Biochemist: What is the target, and where does the binder sit?

Structural biologist: It is a carrier domain-containing protein from Actinomycetes, possibly just one domain of it. Our nanobody sits on a mostly helical surface that mixes leucines with serines and glutamates. All structures and binding outcomes here are computed, not measured.

Biochemist: Here are the sequences, each numbered sequentially rather than by an antibody scheme.

Target: MTELDDTASVVLNTLSEVLGKPIGELRAREALATHGWDSLSSLEALSRLESRLAVTLDLRAYHAAHTVTALIDLVAAAATSNAGAGRRG

Starting nanobody: EVQLVESGGGLVKPGGSLRLSCAASGFSISNRIMAWFRQAPGKEREFVSAISPLLRSVYVDSVKGRFTISRDNAKNSLYLQMNSLRAEDTAVYYCAAGRNGGPGGNRIAYWGQGTLVTVSS

A model of the two together, with the target as the first chain:
Amino acid sequence: MTELDDTASVVLNTLSEVLGKPIGELRAREALATHGWDSLSSLEALSRLESRLAVTLDLRAYHAAHTVTALIDLVAAAATSNAGAGRRG
Amino acid sequence: EVQLVESGGGLVKPGGSLRLSCAASGFSISNRIMAWFRQAPGKEREFVSAISPLLRSVYVDSVKGRFTISRDNAKNSLYLQMNSLRAEDTAVYYCAAGRNGGPGGNRIAYWGQGTLVTVSS
């Protein structure tokens, strides 16, 4: 599966747009709170991510994600989509 | 001439309800985050609620379960249904429109003038 690399790029670009921070800074400091992550910016990022990747993210899990890596992992899991019947490689 | 105009504020007893409206003109709300903020006397303006173009919403903890944000893109309008009002909800309520994408982060592009909500016995 190569979707994680594409997902990571979309997440990083989206965070860069929403937070007004270069991707290098986001990679250097994983904690979202250090970049002005608040209710408004998190909702803006959610809206862009769901639209761009055609996914629906679980809000509880989304709000529990405190780092850039955690967001990438959450979005990657949602992008594999419909795991109700189980997935086989 | 961009405007956000709030209405629906007033005096209400504790436990009561009010519905705030915000009409936008001069721009479309359709692809923007829309939000309500409030400012109580002697306090800084605080976030209340926001709603995305895809109708996902967030609330400050103190209003969860009591307030409901909604939008009607066809009417270019934002709403806040406020139920079970308390004295601490007394504030000037401001409509806010987020930026329409692009660089510069998540800043608010436009603010309304506000509508006063007073919750008092």
């Amino acid at each position: 599966m190569t979707e994680l690399d594409d997902t990571a790029s979309v997440v990083l670009n989206t965070l860069s747009e929403v937070l007004g921070k270069p991707i290098g800074e986001l990679r250097a400091r994983e904690a979202l709170a250090t970049h002005g992550w608040d209710s408004l910016s998190s909702l803006e990022a959610l809206s862009r991510l769901e639209s761009r990747l055609a996914v629906t993210l679980d809000l509880r899990a989304y709000h529990a994600a405190h780092t850039v890596t955690a967001l990438i992992d959450l979005v990657a899991a949602a992008a594999t989509s419909n795991a109700g019947a189980g997935r086989r490689g | 001439e961009v405007q956000l105009v709030e209405s629906g504020g007033g005096l209400v007893k504790p436990g009561g309800s009010l519905r705030l409206s915000c009409a936008a003109s001069g721009f479309s709300i359709s692809n923007r985050i829309m939000a309500w903020f409030r400012q109580a006397p002697g306090k800084e303006r605080e976030f209340v609620s926001a709603i995305s173009p895809l109708l996902r919403s967030v609330y400050v903890d103190s209003v969860k379960g009591r307030f409901t944000i909604s939008r009607d893109n066809a009417k270019n309008s934002l709403y806040l249904q406020m139920n079970s009002l308390r004295a601490e909800d007394t504030a000037v309520y401001y409509c806010a429109a987020g930026r329409n994408g692009g660089p510069g982060g998540n800043r608010i592009a436009y603010w309304g003038q506000g509508t006063l909500v007073t919750v008092s016995s």

The start is our incumbent, the design to beat. What comes of mutating its glycine 104 to valine and asparagine 106 to tyrosine?

Structural biologist: The modelled interaction is about the same. In the binder's CDR3 loop, Tyr106 packs against target Leu40 and Glu44, replacing a backbone hydrogen bond with Val18 and contact with Ser41, perhaps an even trade. Val104, like the glycine, only grazes target Glu17.

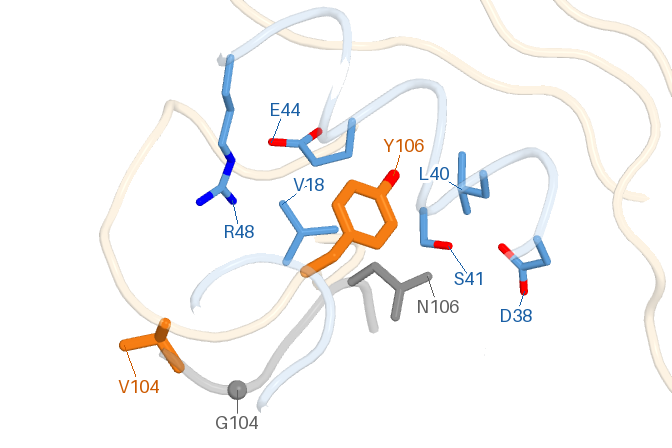
Glycine 104 to valine and asparagine 106 to tyrosine, with old side chains gray, new ones orange, and target residues including Leu40 and Glu44 blue. In every panel, a dashed line is a polar contact in that particular model; the description keeps to bonds found in a majority of the models.

Biochemist: And glycine 102 to proline?

Structural biologist: Predicted binding holds steady. Either residue just brushes target Arg48. Binder Gly105 loses its backbone hydrogen bond with target Glu17, while binder Arg107 gains possibly compensating contacts with target Val18 and Leu40.

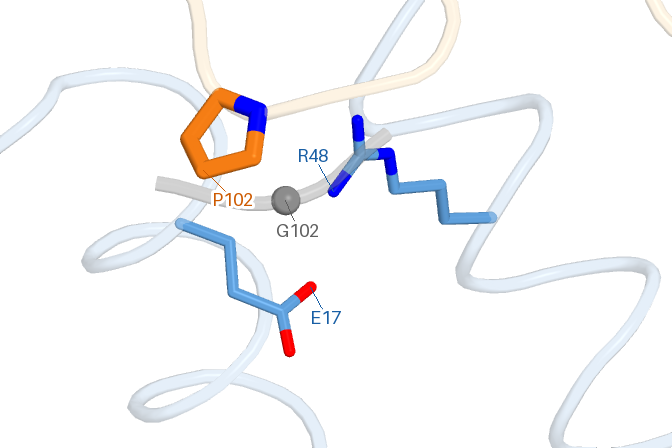
Glycine 102 to proline, with target Glu17 and Arg48.

Biochemist: What about asparagine 106 to arginine?

Structural biologist: The modelled interaction hardly changes. Arg106 finds no lasting partner, and the backbone bonds to target Val18 and Glu17 disappear, suggesting that they contribute little here.

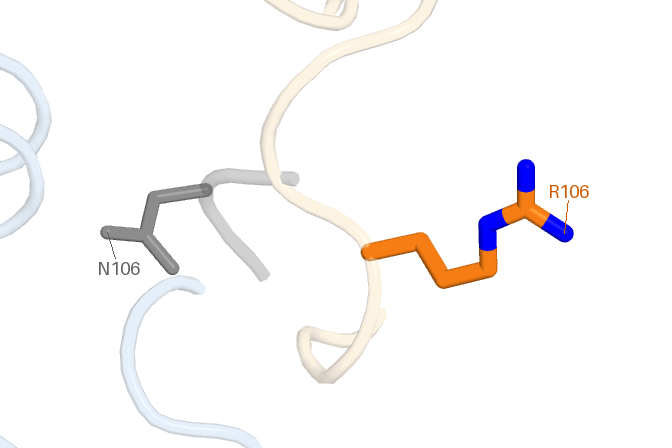
Asparagine 106 to arginine, with the old binder overlaid on the new pose and no target residue close enough to draw.

Biochemist: Isoleucine 51 to tryptophan, with asparagine 106 to tryptophan?

Structural biologist: That weakens the modelled interaction. Ile51, in CDR2, only skims target Leu43, and the mutant cannot be placed reliably. Added bulk may disturb a loop, but I cannot say which.

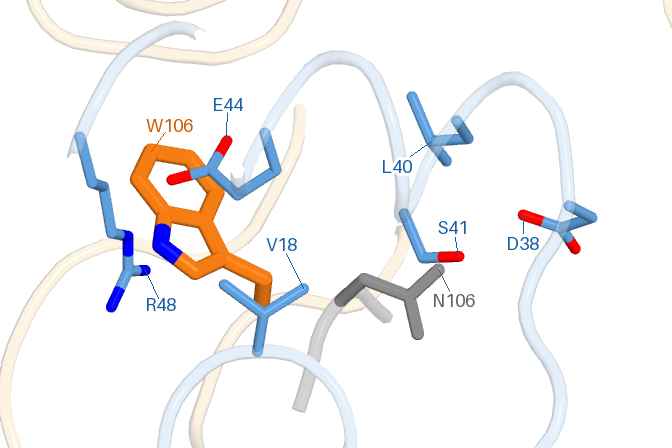
Asparagine 106 to tryptophan, overlaid on the incumbent's pose near target Val18, Ser41 and Glu44.

Biochemist: What does arginine 56 to isoleucine do?

Structural biologist: Predicted binding gets weaker. In CDR2, Arg56 lies against target Leu46 and Leu59, forms a salt bridge with Glu50 and hydrogen-bonds to the Leu57 backbone. The mutant's placement is uncertain, but isoleucine can supply neither polar interaction, which probably explains the loss.

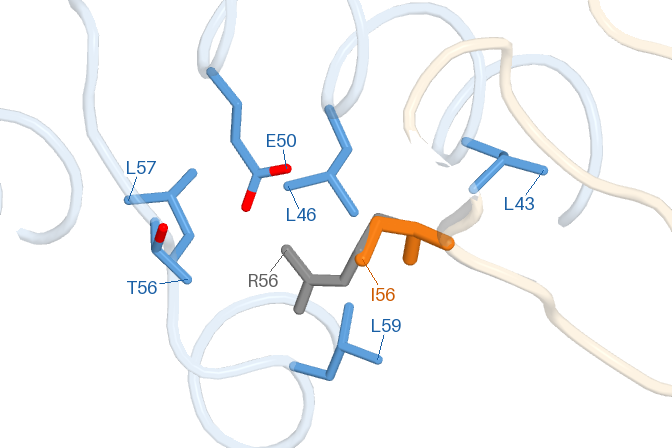
Arginine 56 to isoleucine, overlaid on the incumbent's pose near target Glu50 and Leu57.

Biochemist: Arginine 56 to tyrosine, glycine 105 to proline and asparagine 106 to serine?

Structural biologist: The modelled interaction weakens, with no dependable pose. Tyrosine lacks the charge that pairs with target Glu50, and proline restricts a backbone that bonded to target Glu17. Either could matter.

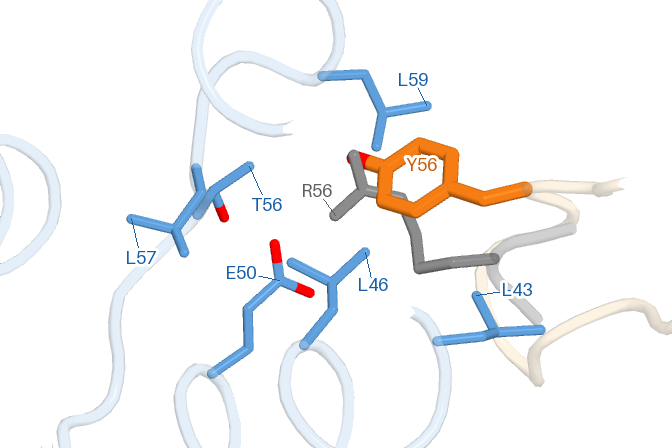
Arginine 56 to tyrosine, with target Leu46, Glu50 and Leu59.

Biochemist: Suppose arginine 56 to tyrosine comes with serine 52 to methionine and serine 57 to isoleucine?

Structural biologist: Again the predicted interaction is weaker. Besides losing Arg56, the binder enlarges Ser52, which rests against target Leu43, and Ser57, which has no stable contact. Without a trustworthy pose, their effects are unclear.

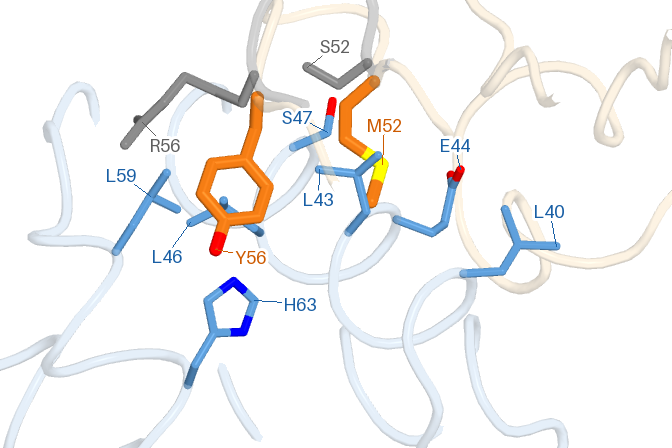
Arginine 56 to tyrosine and serine 52 to methionine, overlaid on the incumbent's pose near target Leu43 and Leu46.

Biochemist: How about glycine 104 to serine?

Structural biologist: It makes no real difference to modelled binding. Ser104 gains contact with target Val18, while binder Gly105 loses its bond to target Glu17.

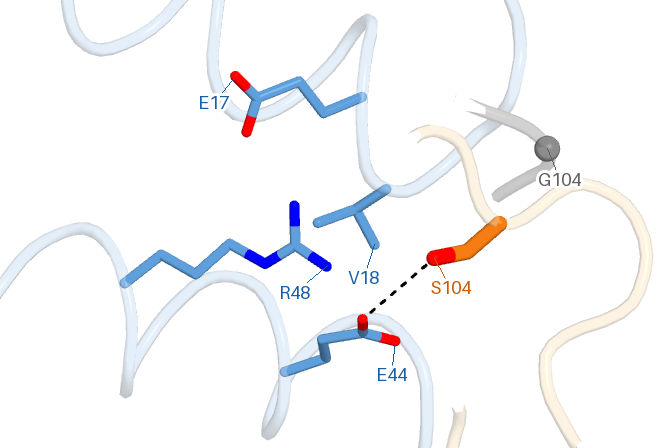
Glycine 104 to serine, with target Glu17 and Val18.

Biochemist: And asparagine 106 to aspartate?

Structural biologist: The computed interaction stays level. As with arginine, the backbone bonds to target Val18 and Glu17 go, so binder position 106 seems to tolerate either charge. The start remains the incumbent.

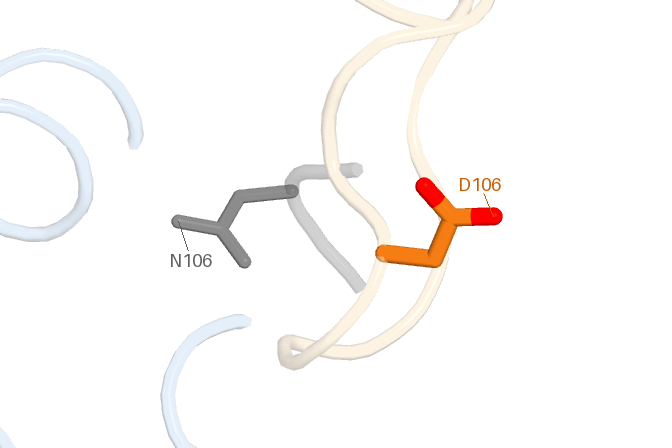
Asparagine 106 to aspartate, with the old binder overlaid on the new pose and no target residue within drawing range.

Biochemist: Serine 52 to asparagine, glycine 102 to tyrosine and proline 103 to tyrosine?

Structural biologist: The modelled interaction gets stronger, and this mutant becomes the incumbent. Asn52 keeps the contact with target Leu43, hydrogen-bonds to its backbone and reaches Ser47. Tyr102 meets target Glu17 and Gly20, and Tyr103 meets target Val18 and Glu44. The rings plausibly cover surface that glycine and proline left open, though no single mutation can take the credit.

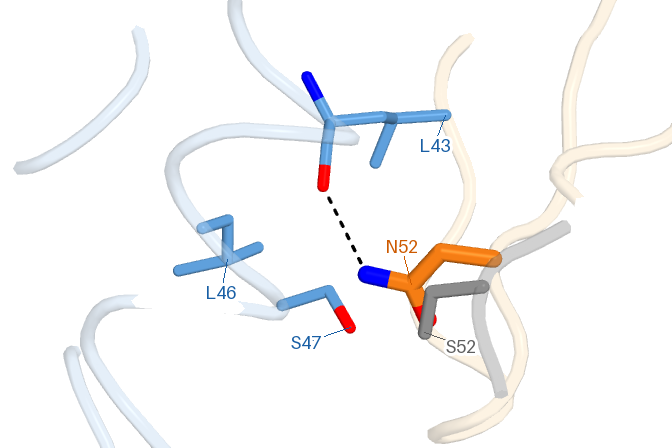
Serine 52 to asparagine, with target Leu43, Leu46 and Ser47.

Biochemist: From there, leucine 54 to arginine and serine 57 to tyrosine?

Structural biologist: Predicted binding strengthens, so both carry forward. Leu54 simply rested against target Ser47, whereas Arg54 forms a salt bridge with target Glu50 and a hydrogen bond to Thr56, apparently suiting this polar patch. Tyr57 turns serine's glancing contacts into packing against target Leu59, and its backbone bonds to target His63. Either mutation or both may be responsible.

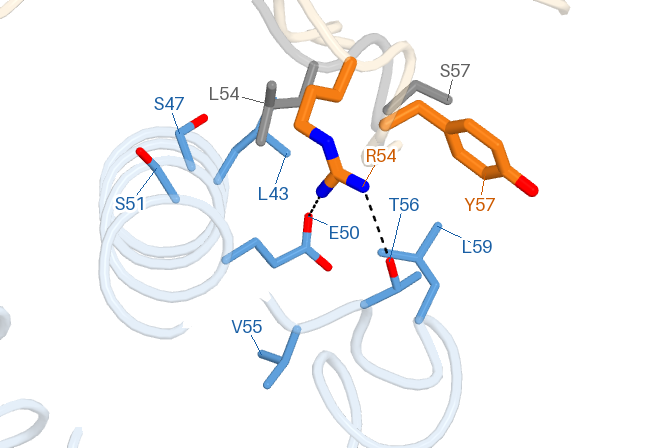
Leucine 54 to arginine and serine 57 to tyrosine, with target Glu50, Thr56 and Leu59.

Biochemist: Isoleucine 33 to lysine, tyrosine 103 to arginine and arginine 107 to glutamate?

Structural biologist: The modelled interaction becomes far weaker. In the incumbent, Ile33 of CDR1 lies against target Leu43 and Glu44, Tyr103 against target Glu17, and Arg107 against target Leu40. No reliable pose emerges, but burying lysine beside a leucine, or bringing glutamate to an acidic surface, could be costly.

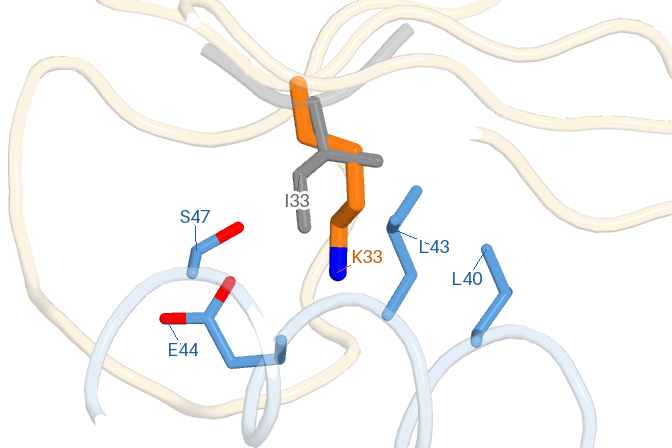
Isoleucine 33 to lysine, with target Leu40, Leu43 and Glu44.

Biochemist: Arginine 56 to isoleucine, tyrosine 102 to arginine and tyrosine 103 to phenylalanine?

Structural biologist: Predicted binding falls sharply. Ile56 touches target Leu43 and Leu59 but loses the bonds to Glu50 and Leu57, and neighbouring binder Tyr57 loses its contacts. The binder's Arg102 and Phe103 scarcely reach the target. Both loops seem to suffer.

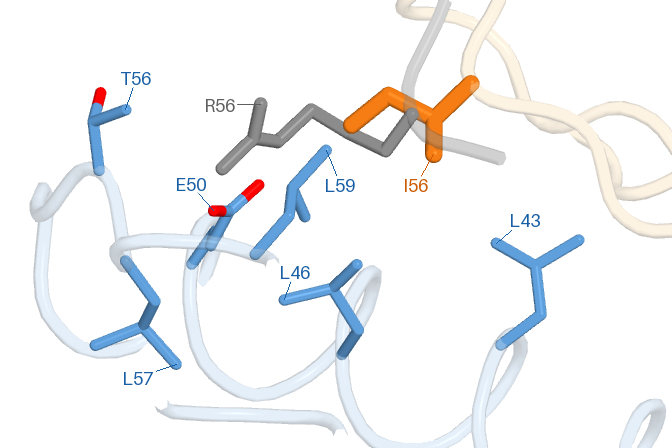
Arginine 56 to isoleucine, with target Leu43, Glu50 and Leu59.

Biochemist: Alanine 50 to proline, tyrosine 57 to histidine and glycine 104 to proline?

Structural biologist: This mutant's modelled interaction is much weaker, and its placement unresolved. Binder Ala50 and Gly104 make only marginal contact, so the prolines may act by distorting the backbone. Histidine may also fit target Leu59 less well than tyrosine.

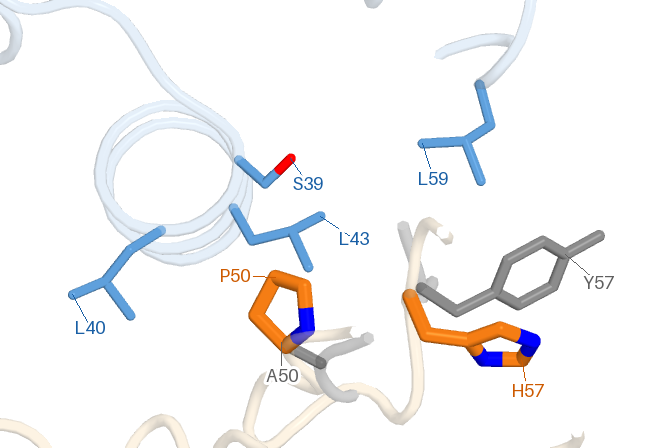
Alanine 50 to proline and tyrosine 57 to histidine, with target Leu40, Leu43 and Leu59.

Biochemist: Isoleucine 51 to valine with arginine 56 to phenylalanine?

Structural biologist: The predicted interaction weakens greatly. There is no dependable structure to inspect, but valine is a modest change, so I suspect the loss of arginine's bonds to target Glu50 and Leu57.

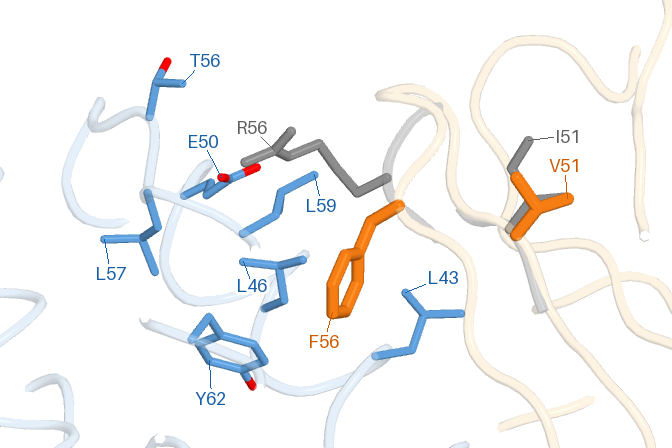
Isoleucine 51 to valine and arginine 56 to phenylalanine, with target Leu43, Glu50 and Leu57.

Biochemist: What about glycine 98 to leucine?

Structural biologist: It strengthens the modelled interaction, giving a new incumbent. Gly98, in CDR3, had no steady partner, while leucine packs against target Leu40, a natural hydrophobic match. Binder Ile108 gives up its own contact with that leucine, and binder Tyr103 gains packing and a hydrogen bond with target Ser16, so some benefit may come from the loop resettling.

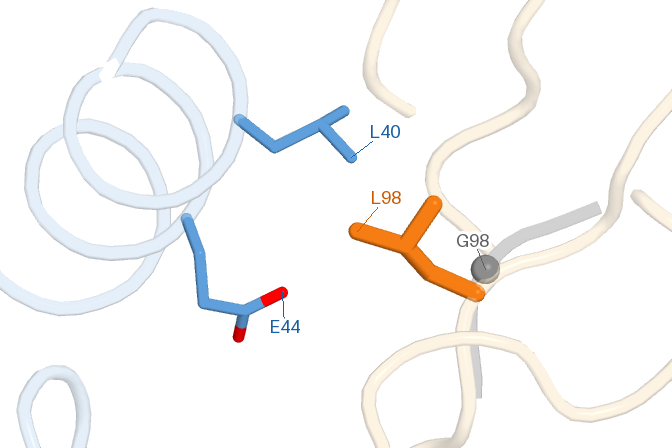
Glycine 98 to leucine, with target Leu40 and Glu44.

Biochemist: Asparagine 52 to threonine, tyrosine 102 to glycine and tyrosine 103 to proline?

Structural biologist: Modelled binding is far weaker. Thr52 touches target Leu43 and Ser47 but lacks the hydrogen bond that asparagine now makes to Ser47. Removing Tyr102 sacrifices packing against target Val18 and Glu44, and removing Tyr103 gives up target Ser16 and Gly20. That fits a role for the rings, without separating it from position 52.

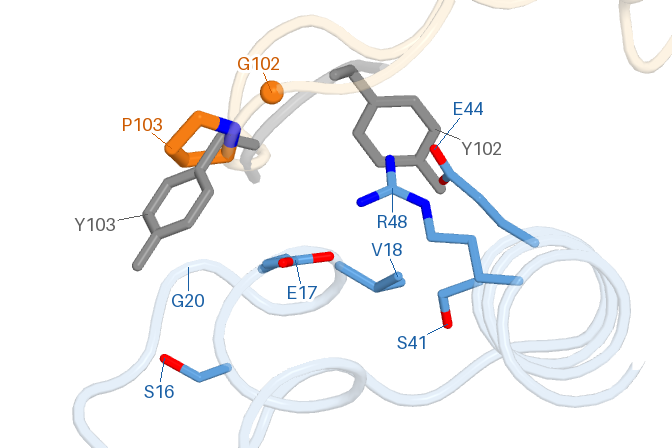
Tyrosine 102 to glycine and tyrosine 103 to proline, with target Ser16, Val18 and Glu44.

Biochemist: And glycine 104 to arginine?

Structural biologist: The modelled interaction drops steeply. In this incumbent, Gly104 shares a backbone hydrogen bond with target Glu17. Arg104 holds no stable contact, and binder Tyr102 leaves target Val18 and Glu44, though some new contacts form elsewhere. Valine and serine were tolerated in the starting loop, so either the remodelled loop needs glycine or arginine is particularly disruptive.

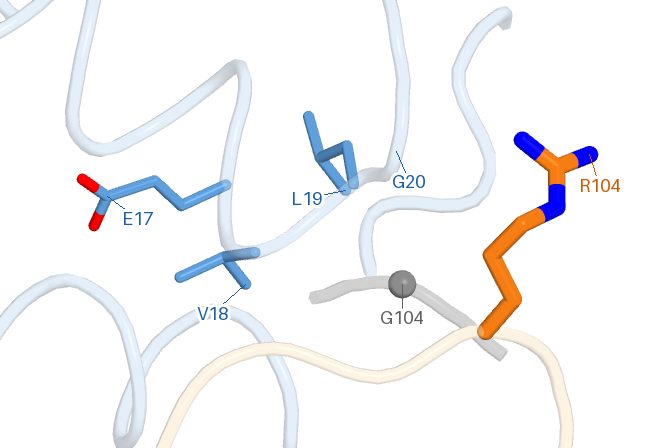
Glycine 104 to arginine, with target Glu17, Val18, Leu19 and Gly20.

Biochemist: Which design comes out best overall?

Structural biologist: The incumbent carrying serine 52 to asparagine, leucine 54 to arginine, serine 57 to tyrosine, glycine 98 to leucine, glycine 102 to tyrosine and proline 103 to tyrosine. Its interface is confidently predicted, and its modelled interaction is far stronger than the start's.

Final nanobody: EVQLVESGGGLVKPGGSLRLSCAASGFSISNRIMAWFRQAPGKEREFVSAINPRLRYVYVDSVKGRFTISRDNAKNSLYLQMNSLRAEDTAVYYCAALRNGYYGGNRIAYWGQGTLVTVSS

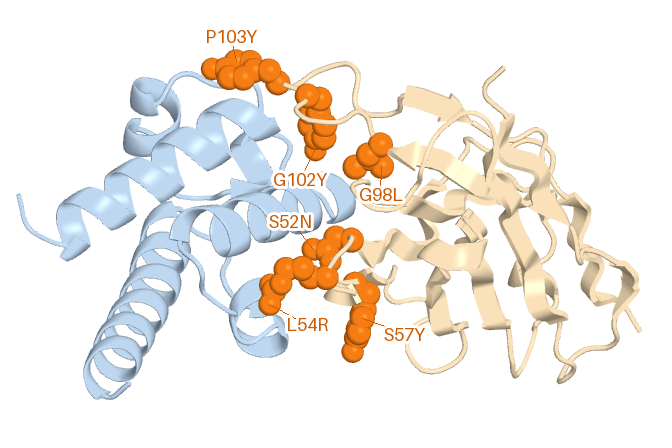
The final complex, with the target pale blue, the binder pale orange and the mutated side chains as orange spheres.

Biochemist: So what does this target want from a binder?

Structural biologist: The predictions favor hydrophobic cover for target Leu40 and Leu43, supplied by binder Ile33, Phe37, Phe47, Val58 and Leu98. Around that, they favor positive charge facing acidic residues: binder Arg54 and Arg56 at target Glu50, and binder Arg107 at target Asp38. The preferred design also has Asn52 hydrogen-bonding to target Ser47, Tyr57 against target Leu59, and Tyr102 and Tyr103 over the target's Ser16 to Gly20 stretch, although these arrive in groups.

Binder position 106 looks permissive, at least in the starting loop. The predictions argue against replacing Arg56, since every mutant lacking it fares worse, and against arginine at 104. More tentatively, they discourage putting charge at 33, stripping out the CDR3 tyrosines, or placing prolines at 50 and 104.